Nanobody variants against a bacterial D-threitol dehydrogenase

Target, D-threitol dehydrogenase: MNGGAGMFDLSGRVAMITGGASGLGEAIAHGLAQQGAAVVLADRDADRLQKVSADLQQAGAQVSTVELDVTDRGGVDRAVTGVAEDQGCLDILVNSAGVVALDPVEQLPDEAWDRTLEINLSGTFAVCRAAGAQMKAQQHGRIINIASQAAHVALEHHAAYSASKSGLFGLTTSLARELGPYGVTANTISPTVVMTELGKKAWADPHGDAHKAEIPARRFAEPEEIAATAVFLASKEAAMVNGADLRVDGGFTIV

Starting nanobody (VHH): EVQLLESGGGEVQPGGSLRLSCAASGFTISEYIMSWYRQAPGKQREWVSYIFRSGYTDYAESVKGRFTISRDNAKNTLYLQMSSLRAEDTAVYYCAKGYPHPYDGLTQQDIDVWGQGTLVTVKP

The site included a target loop, V99 to D103, and a mostly helical stretch from L198 to H207, along with R44, R115 and Y161. The binder's CDR2 lay against the helical stretch, while CDR3 reached both segments. Numbering is sequential along each chain and follows no antibody scheme. All structures and binding outcomes here were computed, not measured. Each variant was made from the current lead, initially the starting nanobody.

T107->R changed a CDR3 residue with no consistent target contact. It was predicted to weaken binding. The complex could not be modelled reliably, so no contacts explained the loss.

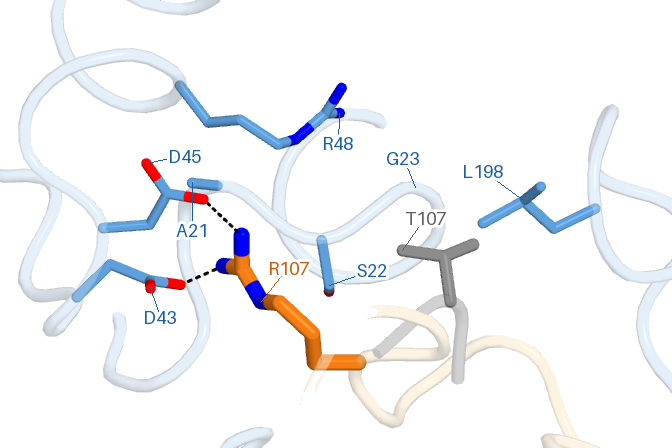
T107->R near target S22, D45 and R48, with the old side chain gray, the new one orange and target residues blue. Only one of the repeated predictions is pictured each time, with dashes for its possible hydrogen bonds; a bond that most other predictions lack is treated as absent in the text.

S54->W replaced a CDR2 serine that hydrogen-bonded to the backbone of target K201 and rested against D205. Predicted affinity was about the same, and the lead stayed. In a shifted pose, the tryptophan lay against target D205 and H207, and CDR3 gained contacts with V100, S148 and W203. Binder positions 54 and 56 both lost their hydrogen bonds to K201, so gains and losses may have cancelled.

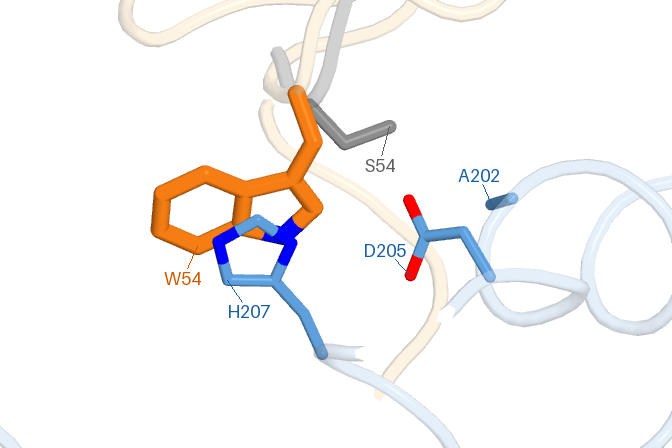
S54->W with target A202, D205 and H207, the old binder laid onto the new pose.

Y99->V shrank a CDR3 side chain that lay across target V100, A101 and L102. Predicted affinity decreased, and no dependable pose emerged. Valine may have given up the ring's broad contact with this loop while supplying nothing in return.

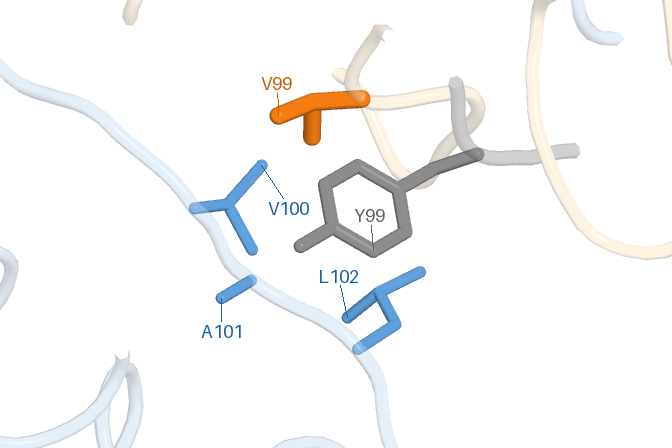
Y99->V beside target V100, A101 and L102.

Y56->D exchanged a CDR2 tyrosine that both leaned on and hydrogen-bonded to target K201. The mutation was predicted to be neutral and was not kept. The aspartate only grazed K201, and binder S54 lost its hydrogen bond as the pose moved. New salt bridges, from binder D58 to target K201 and binder D110 to target R115, plausibly compensated.

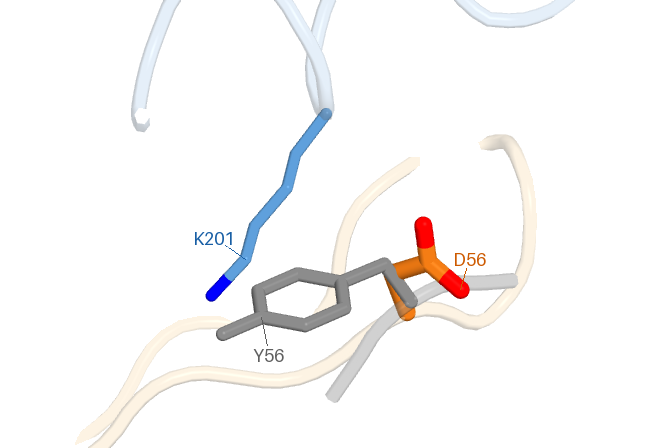
Y56->D beside target K201.

I33->W enlarged a CDR1 residue that had no regular contact with the target. The result was a predicted loss. The binder's placement became uncertain, leaving the cause unresolved.

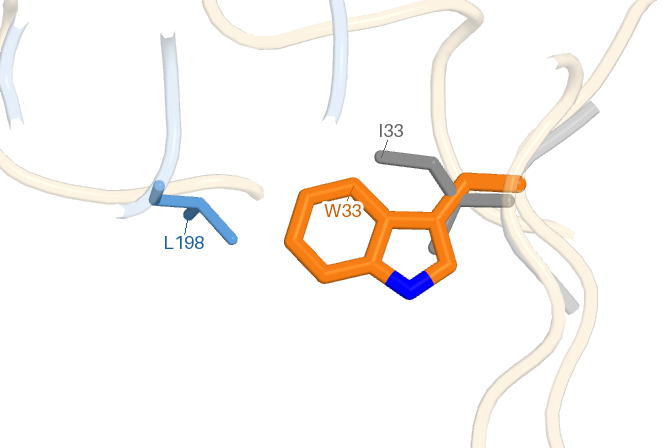
I33->W near target L198.

D104->S/D112->P removed two CDR3 carboxylates: D104 brushed target L24, and D112 sat close to the like charge of target D103. The pair was predicted to be deleterious and gave no trustworthy pose. Proline may have distorted the loop, or D104 may have mattered more than its faint contact suggested; the effects could not be separated.

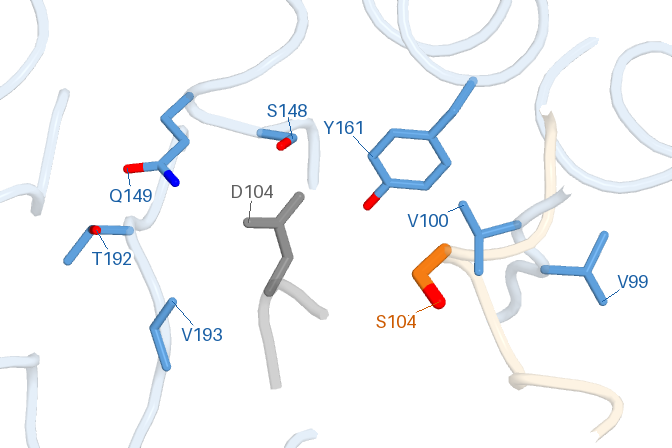
D104->S, laid onto the earlier pose, with target V99, S148 and Y161.

F52->K put a charge in place of a CDR2 ring nestled against target L198, K201 and A202. Binding was predicted to weaken. No reliable complex was obtained, but lysine would probably suit this patch poorly, bringing a positive charge to a largely nonpolar surface beside another lysine.

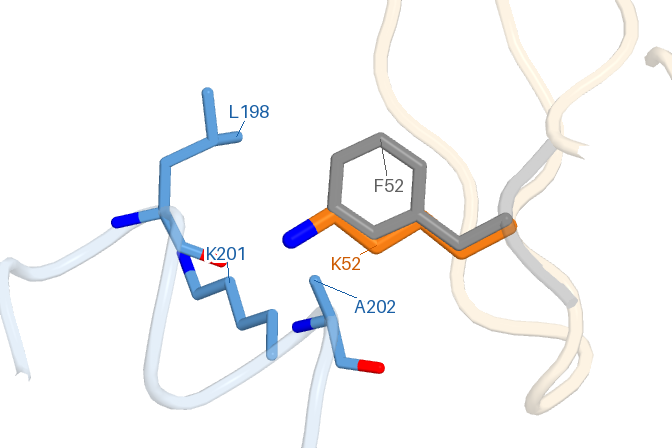
F52->K, laid onto the earlier pose, with target L198, K201 and A202.

E31->Y/F52->R replaced the same ring along with a CDR1 glutamate that lacked a steady target partner. Predicted affinity decreased sharply, and the binder could not be placed with confidence. This was consistent with a positive charge being unwelcome at binder position 52, although the share due to E31->Y was unknown.

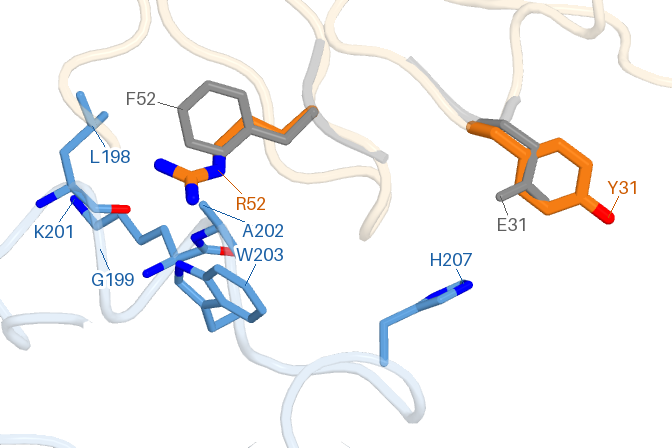
E31->Y/F52->R, laid onto the earlier pose, with target L198, K201, A202 and W203.

D112->S changed only the CDR3 aspartate near target D103. It was predicted to strengthen binding and became the current lead. The serine made no persistent contact in this model, the pose shifted, and binder Y99 lost touch with target V100. The gain therefore seemed to come from relieving repulsion between two negative charges.

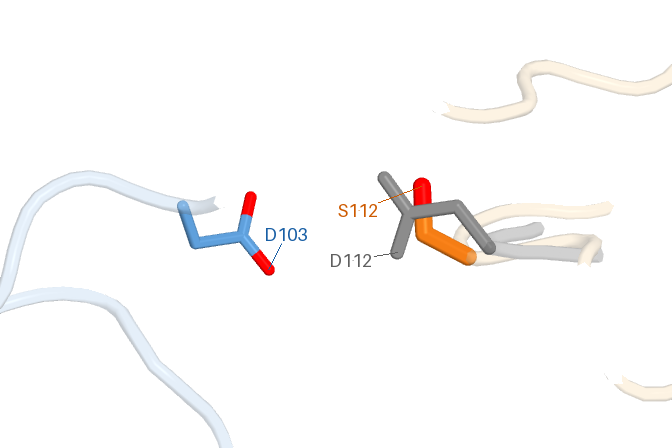
D112->S beside target D103.

P100->L/Y103->F altered two CDR3 residues. In the lead, P100 touched target L102, and Y103 sat among target G98, V99, V100 and Y161. A large predicted loss followed. The leucine still reached L102, but the phenylalanine had no stable contact, and binder P102 left target L198 as the pose moved. Losing the tyrosine hydroxyl, the proline's rigidity or both may have unseated the loop.

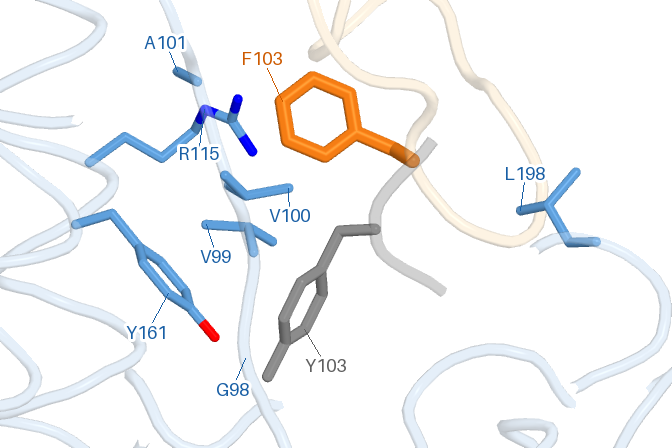
Y103->F with target G98, V99, V100 and Y161.

F52->A/Q109->Y removed the ring facing target L198, K201 and A202, and replaced a CDR3 glutamine that hydrogen-bonded to target R44 and lay against R115. The variant was predicted to be strongly deleterious. It had no well-defined pose. Alanine would leave the nonpolar patch mostly uncovered, but the tyrosine could also have contributed.

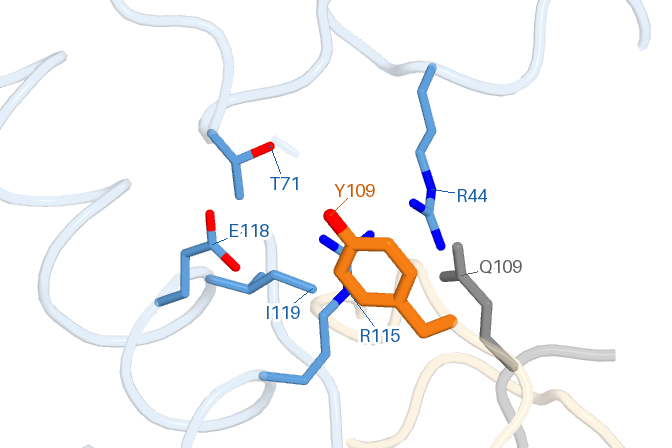
Q109->Y, laid onto the earlier pose, with target R44, R115 and I119.

Y99->P replaced the CDR3 tyrosine that now touched target A101 and L102. Predicted affinity increased, and the mutation joined D112->S in the current lead. The proline met target V100 and L102. Binder K97 gained a salt bridge to target D103, and binder Q109 settled against target R44 and I119, although binder Y103 lost target V99. Since valine had brought a predicted loss here in the starting design, proline's constraint on the backbone was a likelier explanation than its smaller size.

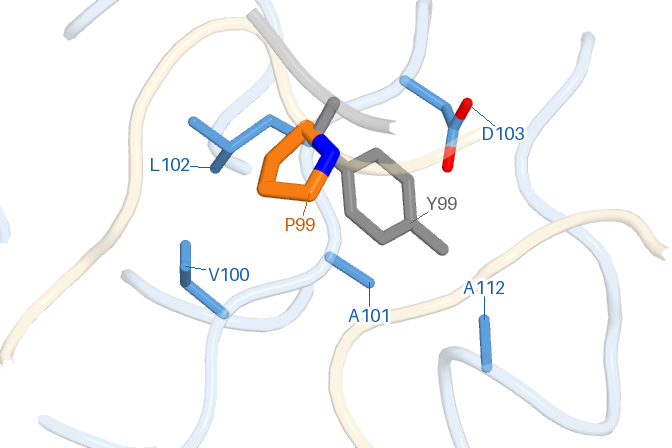
Y99->P with target V100, A101, L102 and D103.

S54->Q/Q109->D changed both binding loops. S54 had contacted the target's K201 backbone and D205; Q109 had lain against target R44, V99, R115 and I119, with a backbone hydrogen bond to R115. The pair was predicted to be beneficial, and both mutations were carried forward. D109 kept those contacts and added a salt bridge to R44. Q54 kept the bond to K201 and touched target A202, while binder H101 gained target H207 and binder R53 lost its salt bridge to D205. An acid near two arginines was a plausible source of the gain, but neither mutation was tested alone.

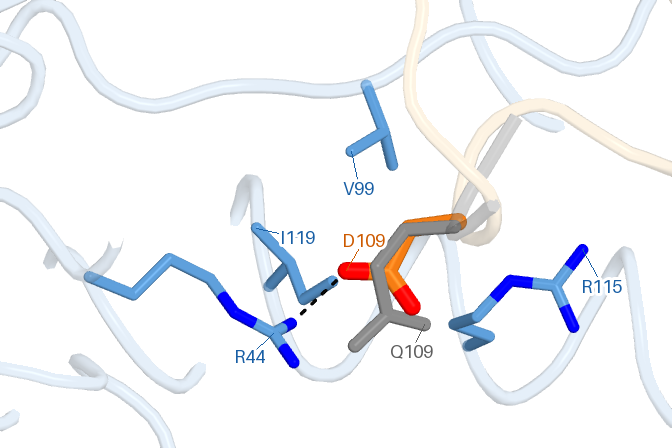
Q109->D with target R44, V99, R115 and I119.

P99->W replaced the CDR3 proline resting on target L102. It was predicted to weaken binding greatly. The tryptophan touched target V100, A101, L102 and A112 and hydrogen-bonded to the V100 backbone. However, binder D109, while gaining a salt bridge to target R115, lost its backbone hydrogen bond and its close fit against R115 and I119. Extra local contact apparently came at the expense of the loop's seating elsewhere.

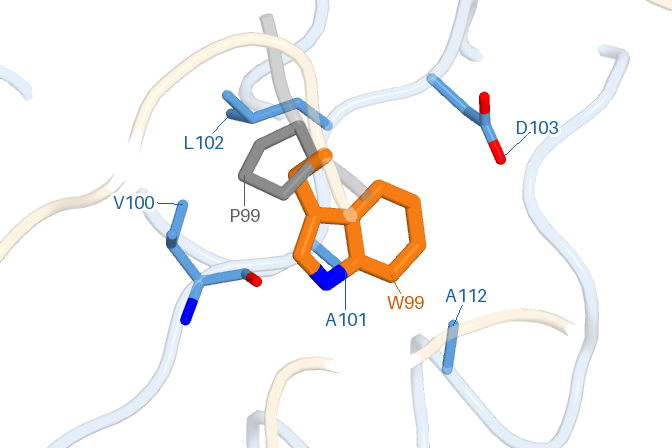
P99->W with target V100, A101, L102 and A112.

D109->F swapped out the CDR3 aspartate that paired with target R44 and touched V99, R115 and I119. Predicted binding was essentially unchanged, so the lead kept D109. The phenylalanine lost the salt bridge and the V99 contact but retained the others, including the backbone bond to R115. The ring's contact with the arginines and isoleucine may have made up for the missing charge.

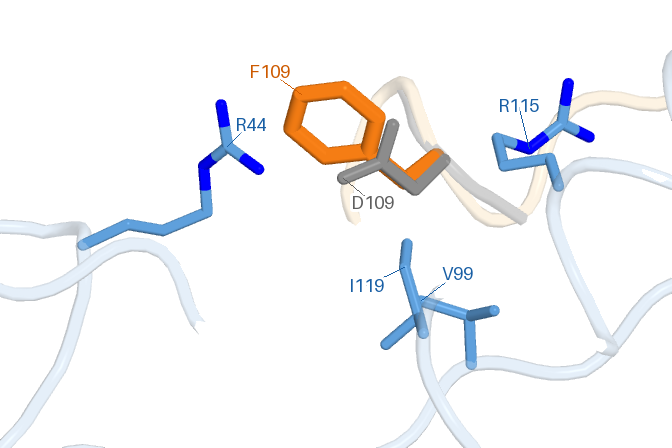
D109->F with target R44, V99, R115 and I119.

P99->V/D109->Y replaced the proline on target L102 together with the aspartate paired with target R44. Predicted affinity fell steeply. The valine touched target V100 and L102, and the tyrosine kept the aspartate's neighbours but neither its salt bridge nor its backbone bond to R115. Binder framework residue V2 also lost target Q107. Given that phenylalanine had been tolerated at 109, loss of the proline was a reasonable suspect, though not an isolated one.

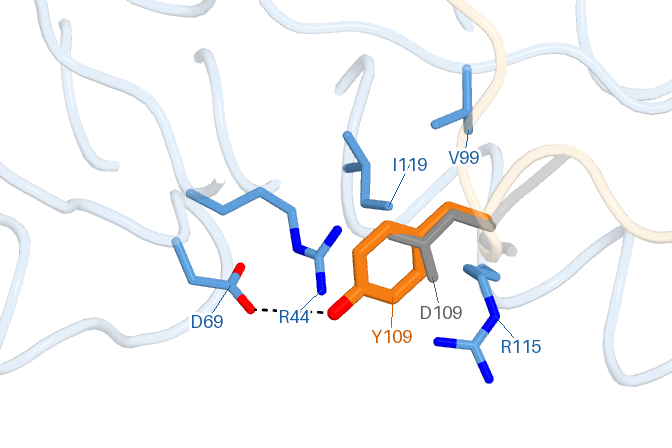
D109->Y with target R44, D69, V99, R115 and I119.

K97->I removed the CDR3 lysine that formed a salt bridge with target D103. The predicted loss was large, and no credible pose remained. Isoleucine cannot pair with a carboxylate, which suggested that the bridge helped anchor the base of CDR3.

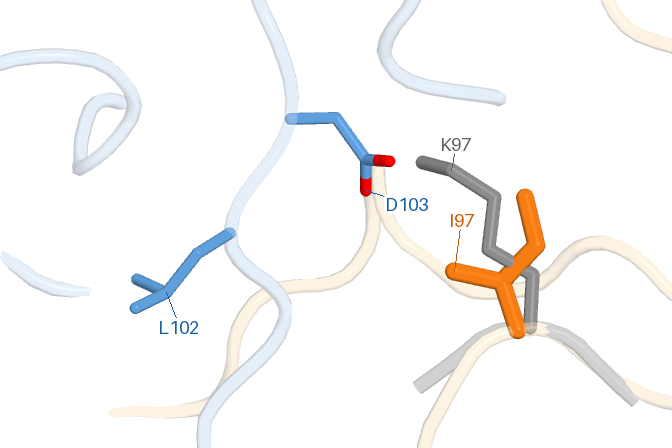
K97->I, laid onto the earlier pose, with target L102 and D103.

The best design overall carried S54->Q/Y99->P/Q109->D/D112->S. Its interface was modelled with confidence, and its predicted binding was far stronger than that of the start.

Final nanobody: EVQLLESGGGEVQPGGSLRLSCAASGFTISEYIMSWYRQAPGKQREWVSYIFRQGYTDYAESVKGRFTISRDNAKNTLYLQMSSLRAEDTAVYYCAKGPPHPYDGLTQDDISVWGQGTLVTVKP

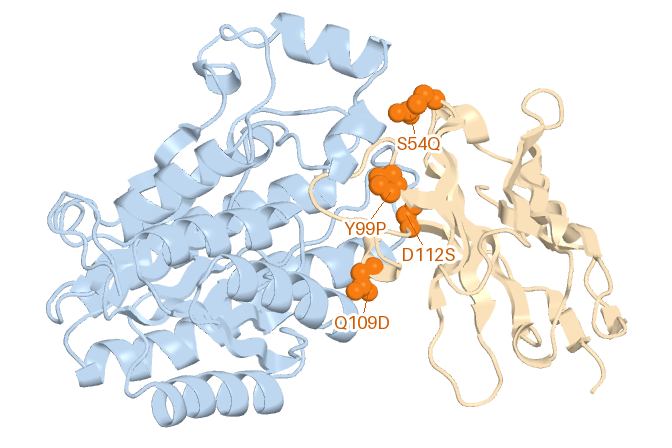
The whole final complex, with the target pale blue, the binder pale orange and side chains that differ from the start as orange spheres.

Against this target, the predictions favor a binder that complements the charge of target D103, with lysine at binder position 97 and a small neutral residue at 112; in the final model S112 hydrogen-bonded to that aspartate. They favor proline at binder position 99, probably to shape CDR3, and keeping P100 and Y103, which were only changed together. In the final model Y103 lay against target V100, Y161 and W203 and hydrogen-bonded to H158, while binder D104 hydrogen-bonded to target S22 and the backbone of G23 and L24.

They also favor phenylalanine at binder position 52, over target L198 and A202, and either aspartate or phenylalanine at 109, with its backbone bond to target R115 intact. Binder positions 54 and 56 appeared more tolerant. The changes to avoid, as modelled, are a positive charge at 52, an acid at 112, valine or tryptophan at 99, loss of the lysine at 97, and tryptophan at 33 or arginine at 107, where the original residues made no steady contact.